Antibody Fv design against a Clostridium GNAT superfamily N-acetyltransferase

Target sequence: MFSMNEIQYEDLCYLKQKYDLEIELFLYEDISNINEVLYKDTPVGVFIFNKYLNGVLIDYFEIFKKERNKQLGRKFILKLIEDVKEDLKYGEKLIIYLTPLPEKIKFWQSCGFSRRPNDNSMLIYEYVSIKR

Starting Fv (heavy-chain residues prefixed H:, light-chain L:, target unprefixed, each chain numbered sequentially): VH: QVQLQQSDAELVKPGASVKISCKASGYIFPNKIMHWAKQKPEQGLEWIGYINLDDGETKYNEKFKGKATLTADKSSSTAYMQLNSLTSEDSAVYFCKRSGEPHWGQGTTLTVSS VL: DIQMTQSPASLSVSVGETVTITCRASENINLLVAWYQQKQGKSPQLLVYAANELLDGVPSRFSGSGSGTQYSLKINSLQSEDFGSYYCQHYYRNSRTFGGGTRLEIK

This is the structural model for those sequences.
Amino acid sequence: MFSMNEIQYEDLCYLKQKYDLEIELFLYEDISNINEVLYKDTPVGVFIFNKYLNGVLIDYFEIFKKERNKQLGRKFILKLIEDVKEDLKYGEKLIIYLTPLPEKIKFWQSCGFSRRPNDNSMLIYEYVSIKR
Amino acid sequence: QVQLQQSDAELVKPGASVKISCKASGYIFPNKIMHWAKQKPEQGLEWIGYINLDDGETKYNEKFKGKATLTADKSSSTAYMQLNSLTSEDSAVYFCKRSGEPHWGQGTTLTVSS
Amino acid sequence: DIQMTQSPASLSVSVGETVTITCRASENINLLVAWYQQKQGKSPQLLVYAANELLDGVPSRFSGSGSGTQYSLKINSLQSEDFGSYYCQHYYRNSRTFGGGTRLEIK
């Protein structure tokens, strides 16, 4: 079972030190909505997202090195997307943008992201609810 | 490689207002925050506040509330700082600094004529 | 308001010496300290963030350390290009305060 806890920037610095995160901290010095990702109440990663255009931008996502190769990253993203979809009213949209690392493009595409029209540097996920 | 270009030096009279600009160009992800700082000659740096270039949210150092007003033009990626009721104490170099970027703007020198 | 007390205010040293500059915060700032170098007439340049993270391209003779309320910048084997002013800054809780600065001068 996945959950998220919103944390402060200083907690992110602690997590970087504890789990040897790859994040470049200075890039995120004033970012908001920093979240610790938990699986079965155990910290497994970091997830940062913020409002962007008509949706949200995934600013950063990292599964801890010791937790990799267990499909937790893909499972988390797919679970999160499905949970958000279940909460949408008729005509509401879910739109997610990101700029992937070149080596992570296939990972994001496996989560349902595709290249953004007219901007080959970004991936996008789009969904419009038809539930009444 | 974000570049920050600030407006030219200003010479103004006491009691006037001035508006200093800072235009960002280049890559600007993931941070949308622009900070401003003041440095008087042979004195240290003072943080003035920040503005979120995307939604206009601001936060000010209490010392500068009422003195400085931060605004932004999202379409041109330009931040502005207006300084009101100028006195000789406002004579300084003013810098902008984009969050998540190690480099600052080149500085704008403000001289209040006295 | 979190105050940053930086010392010394000035220091006269020779090339090759080791220098330590300190900052004390008025409350715990949880490693959220940056160190800047400023040359005469130039903008500040980031050296260290998160207390001990050296920015890429900064010489390894620079190092940051500390925790809680006490933080330091150390310069080993000082080079002629290292003279100038140095500032600590906290960035705790979306707020910023600079230390008073340290002028590093050639003896």

All structures and outcomes here were computed, not measured, and real binding may differ.

Round 1. The predicted effect of H:S99F on binding, judged against the starting baseline, was a large reduction. H:Ser99 in CDR-H3 had rested against and hydrogen-bonded to Asp30, in a target loop. The variant could not be placed reliably on the target. Phenylalanine lacks the hydroxyl and probably crowded this polar spot. The swap was dropped.

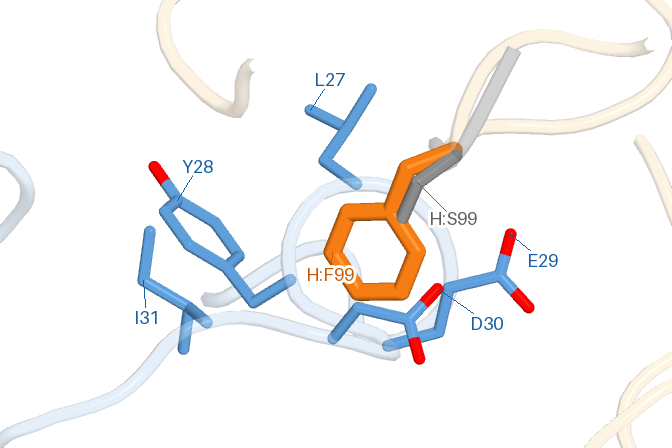
H:S99F overlaid on the earlier pose near Glu29 and Asp30, with the old side chain gray, the new one orange and target residues blue. Here and below, any dashes link polar atoms that lie close in one sampled model; the text goes by what most predictions agree on, which may be fewer bonds.

Round 2. L:R96N was predicted to be strongly unfavorable for binding. L:Arg96 in CDR-L3 had formed salt bridges with both Glu29 and Asp30, and without it no dependable binding geometry emerged. Short, neutral asparagine presumably could neither reach both carboxylates nor offset their charge. Arginine stayed.

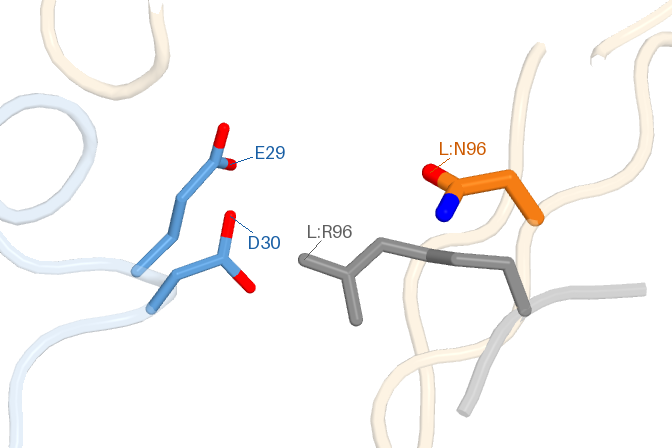
L:R96N beside Glu29 and Asp30.

Round 3. L:N94K made the modelled binder stickier toward the target. L:Asn94 in CDR-L3 had only grazed Asp30, whereas lysine lay against it and hydrogen-bonded to Ser32. Neighboring L:Arg93 also picked up Gln8. A longer, positive side chain plausibly suited this acidic loop, although it formed no salt bridge. The swap entered the baseline.

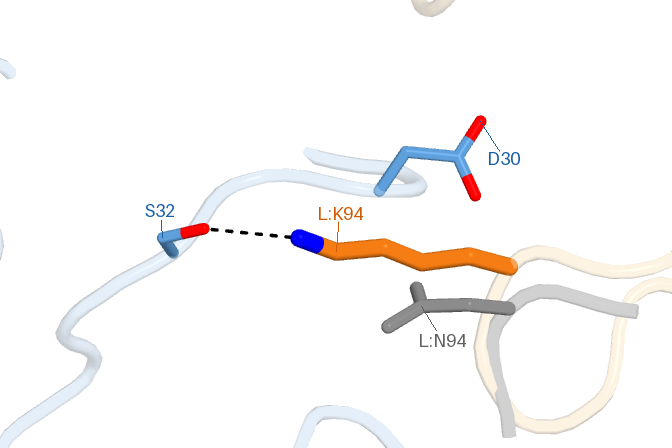
L:N94K with Asp30 and Ser32.

Round 4. With L:E53G, computed target engagement was comparable to the baseline. Neither glutamate nor glycine at this CDR-L2 position touched the target consistently, which probably explains why removing the side chain mattered little. L:Arg93 lost its contact with Gln8 at no evident cost. Glutamate was retained.

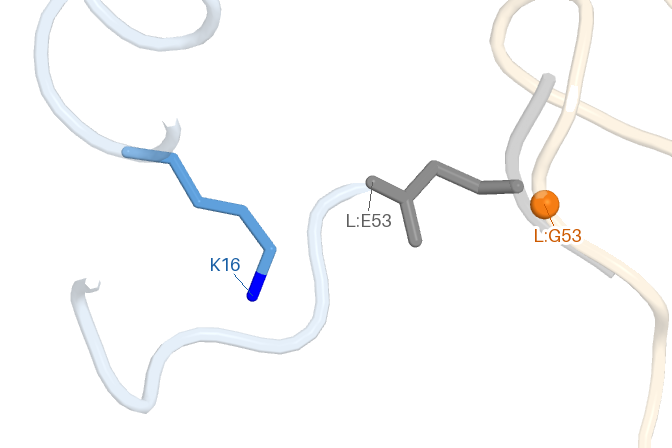
L:E53G and Lys16.

Round 5. In the H:S99N variant, the binder's predicted hold on the target was much weaker. Serine's hydrogen bond and close fit to Asp30 gave way to an uncertain pose. Asparagine can donate hydrogen bonds, yet it fared badly, as phenylalanine had. The site therefore seemed to need serine's small size or exact hydroxyl placement, and serine stayed.

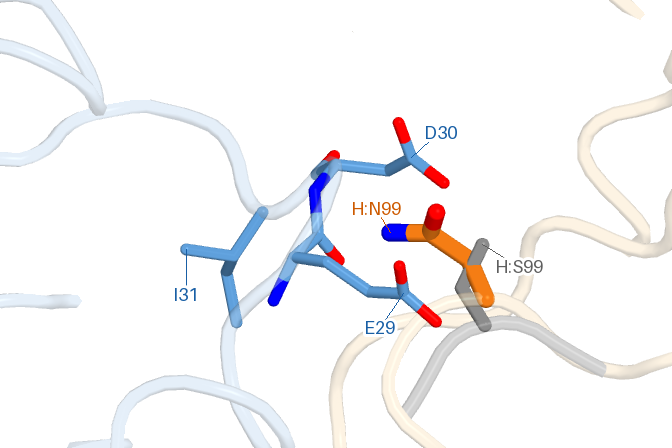
H:S99N overlaid on the earlier pose, with Glu29, Asp30 and Ile31.

Round 6. With H:P102A, the binder was predicted to bind about as tightly as the baseline. Proline and alanine at this CDR-H3 position both packed against Phe26, on a target helix. A small nonpolar group apparently sufficed, with no special need for the proline ring. The baseline was unchanged.

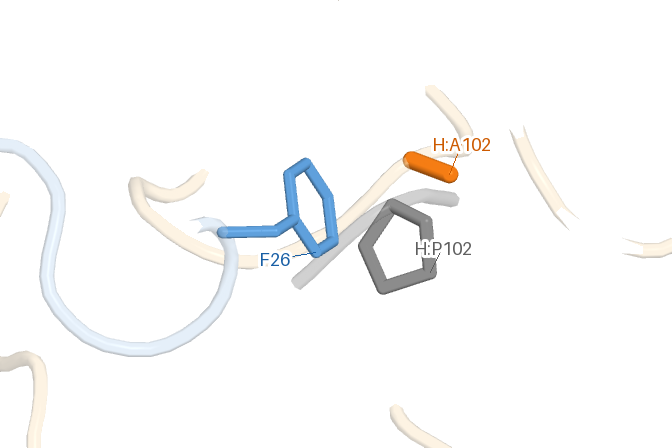
H:P102A next to Phe26.

Round 7. The modelled effect of H:H35N on binding was a large reduction. H:His35 in CDR-H1 had supplied another hydrogen bond to Asp30, and the variant had no trustworthy placement on the target. Asparagine, though polar, may have been too short to preserve that bond. Histidine was kept.

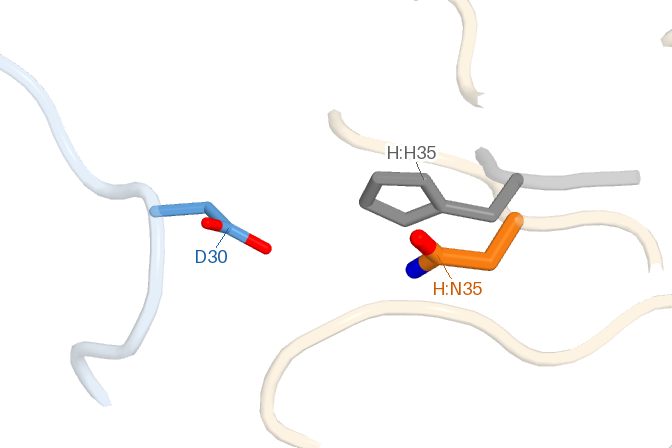
H:H35N and Asp30.

Round 8. H:N31S was predicted to be roughly neutral for binding. H:Asn31 in CDR-H1 had bonded to the Leu27 backbone in the starting design but had no persistent contact in the current baseline. Serine merely brushed Asp30 and Ile31, so little seemed lost or gained. The swap was not adopted.

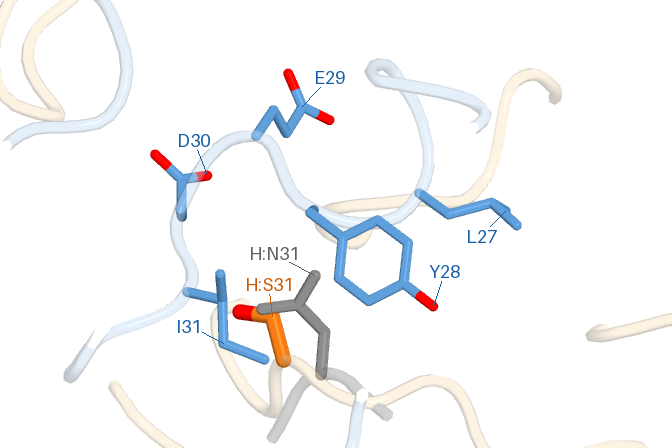
H:N31S alongside the stretch from Leu27 to Ile31.

Round 9. L:Y49R left the modelled binder less sticky toward the target. The framework residue L:Tyr49 had packed against Phe26, and arginine did too. However, the H:Lys97 salt bridge to Glu29 disappeared, as did the contacts of H:Pro102 with Phe26 and L:Asn30 with Glu10. An aromatic ring probably seated this hydrophobic patch better than a flexible, charged chain. Tyrosine stayed.

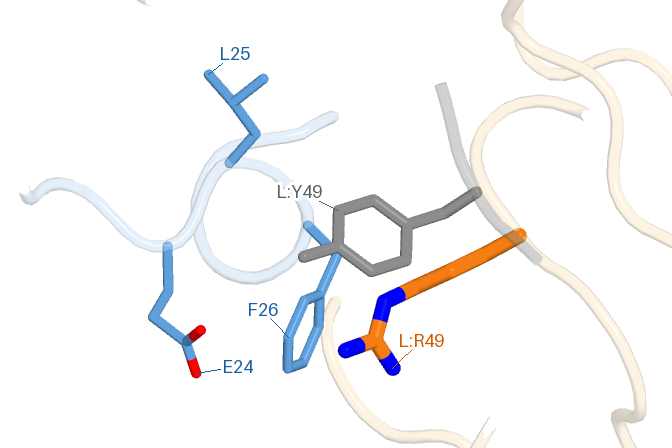
L:Y49R with Glu24, Leu25 and Phe26.

Round 10. With L:N30Y, predicted target engagement improved on the baseline. Asparagine and tyrosine at this CDR-L1 position both lay against Glu10, on a target helix, while L:Tyr91 lost its packing against Tyr9. The ring may have covered Glu10 more fully, but the contacts did not clearly explain the gain. The swap was carried forward.

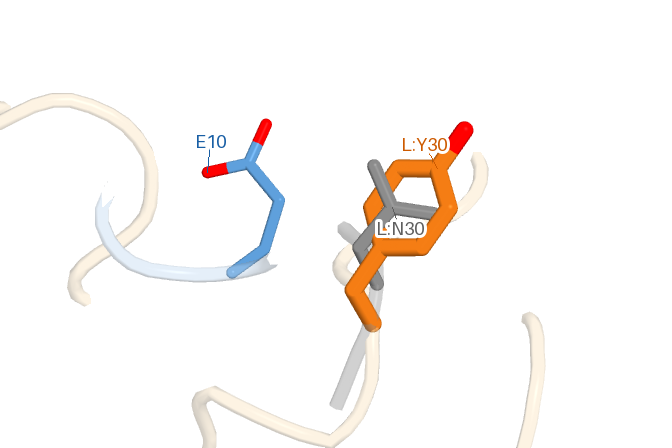
L:N30Y beside Glu10.

Round 11. In the L:L32V variant, the binder's computed hold on the target was stronger. L:Leu32 in CDR-L1 had packed against Tyr9, and valine touched both Tyr9 and Glu10. L:Tyr49 gained Leu25 and L:Glu53 formed a salt bridge with Lys16, although L:Lys94 lost its bond to Ser32. The shorter side chain may have let the light chain settle closer to the target's helices. Valine joined the baseline.

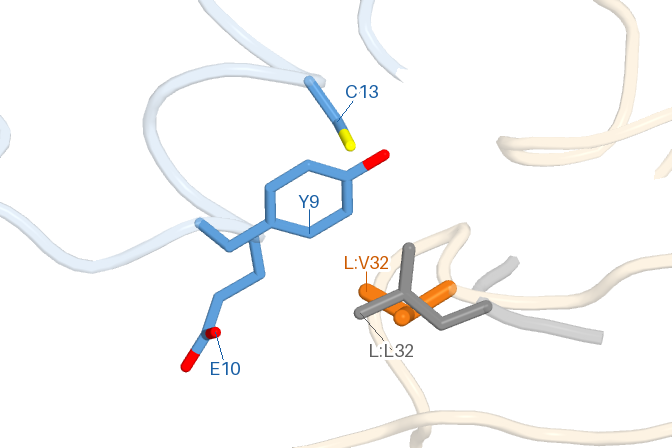
L:L32V with Tyr9, Glu10 and Cys13.

Round 12. With H:H35K, the binder was predicted to bind less tightly. Lysine replaced histidine's hydrogen bond to Asp30 with salt bridges to Glu29 and Asp30, and L:Arg93 gained packing against Glu10. Meanwhile, H:Pro30 lost Ile31, L:Lys94 lost Asp30, and L:Tyr92 lost its hydrogen bond to Glu10. Together with H:H35N, this suggested that histidine's shape mattered more than added charge. Histidine stayed.

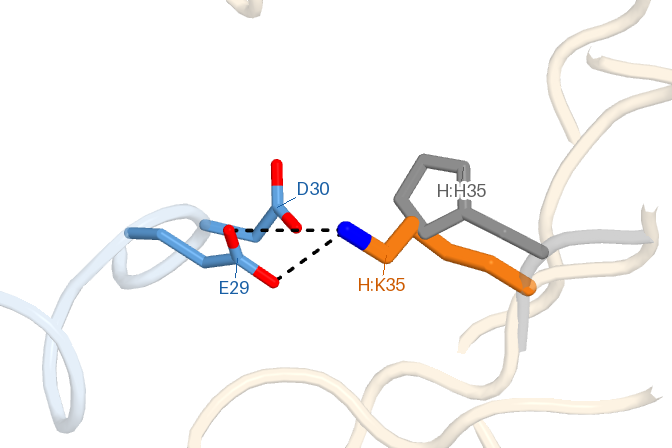
H:H35K with Glu29 and Asp30.

Round 13. The predicted effect of L:V32W on binding, relative to the baseline, was a reduction. Tryptophan kept valine's contact with Tyr9 but exchanged Glu10 for Ile31, and the binder shifted. H:Phe29 left Tyr52 and Leu57 for Leu27, and H:Pro30 lost Ile31. New contacts from L:Leu31 to Glu10 and L:Ala50 to Tyr9 apparently did not compensate. As valine had also beaten leucine, the site seemed to favor a compact side chain. The swap was dropped.

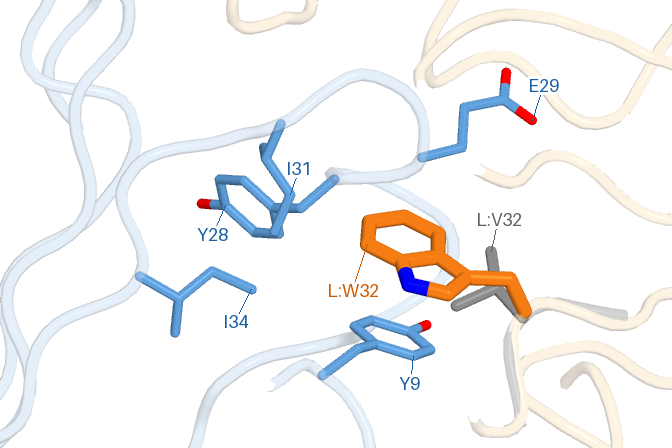
L:V32W with the old binder overlaid on the new pose, showing Tyr9, Tyr28, Glu29, Ile31 and Ile34.

Round 14. H:P30T was predicted to be about neutral for binding. H:Pro30 in CDR-H1 had packed against Ile31 and the strand residues Asn50 and Asp59. Threonine kept only Asp59, suggesting that the other two contacts contributed little. The baseline kept proline.

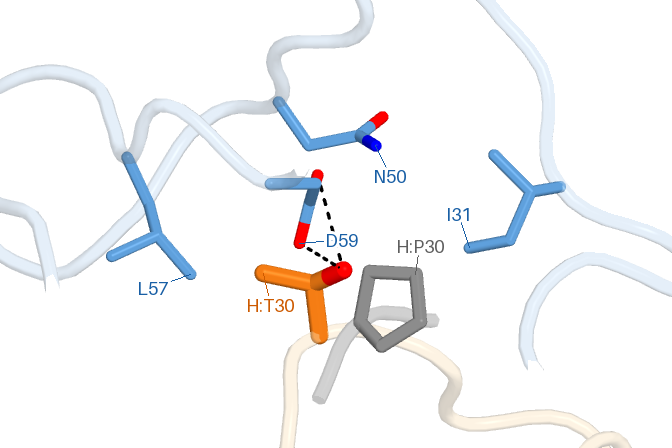
H:P30T near Ile31, Asn50, Leu57 and Asp59.

Round 15. H:P30L made the modelled binder no more or less sticky to any clear degree. Leucine kept proline's contacts with Ile31 and Asp59 and traded Asn50 for Tyr28, while L:Leu55 took over from L:Leu46 against Phe26. The position seemed tolerant of both polar and larger nonpolar residues. Proline remained.

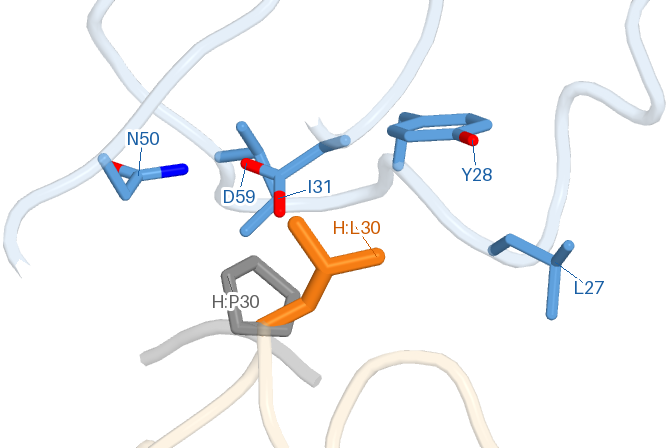
H:P30L with Leu27, Tyr28, Ile31, Asn50 and Asp59.

The best design was the baseline from round 11, combining L:N94K, L:N30Y and L:L32V. It was predicted to bind far better than the starting Fv, with a confidently modelled interface.

Final sequence: VH: QVQLQQSDAELVKPGASVKISCKASGYIFPNKIMHWAKQKPEQGLEWIGYINLDDGETKYNEKFKGKATLTADKSSSTAYMQLNSLTSEDSAVYFCKRSGEPHWGQGTTLTVSS VL: DIQMTQSPASLSVSVGETVTITCRASENIYLVVAWYQQKQGKSPQLLVYAANELLDGVPSRFSGSGSGTQYSLKINSLQSEDFGSYYCQHYYRKSRTFGGGTRLEIK

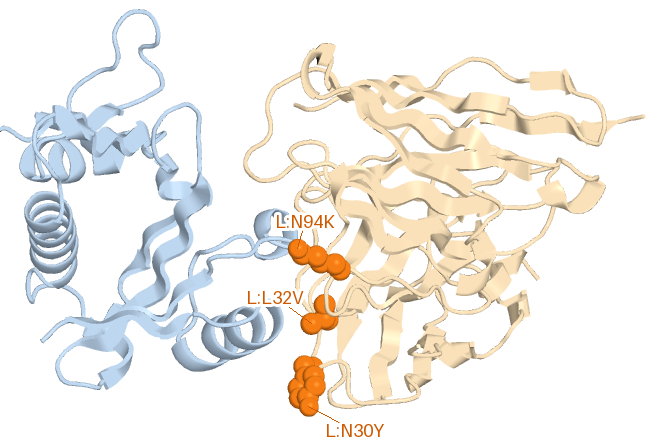
The final complex, with the target pale blue, the binder pale orange and side chains differing from the start as orange spheres.

The predictions favored, above all, a precise polar fit around Glu29 and Asp30. That meant small H:Ser99 and ring-shaped H:His35 hydrogen-bonding to Asp30, L:Arg96 bridging both acids, and long, positive L:Lys94 alongside. H:Lys97 and the H:Gly100 backbone also held Glu29, though neither was varied.

At the Tyr9 and Glu10 helix, the models preferred compact, nonpolar L:Val32 and aromatic L:Tyr30, with L:Tyr91, L:Tyr92 and L:Arg93 adding polar contacts. The Leu25 and Phe26 patch favored aromatic L:Tyr49 and accepted either small nonpolar residue tried at H:102. H:Phe29, left untested, covered Tyr52 and Leu57. H:30 and H:31 tolerated change, as did L:53 before its salt bridge with Lys16 appeared.

The predictions argued against enlarging H:99, removing the long positive side chain at L:96, replacing H:His35 even with a residue offering more salt bridges, putting arginine at L:49, and adding bulk at L:32.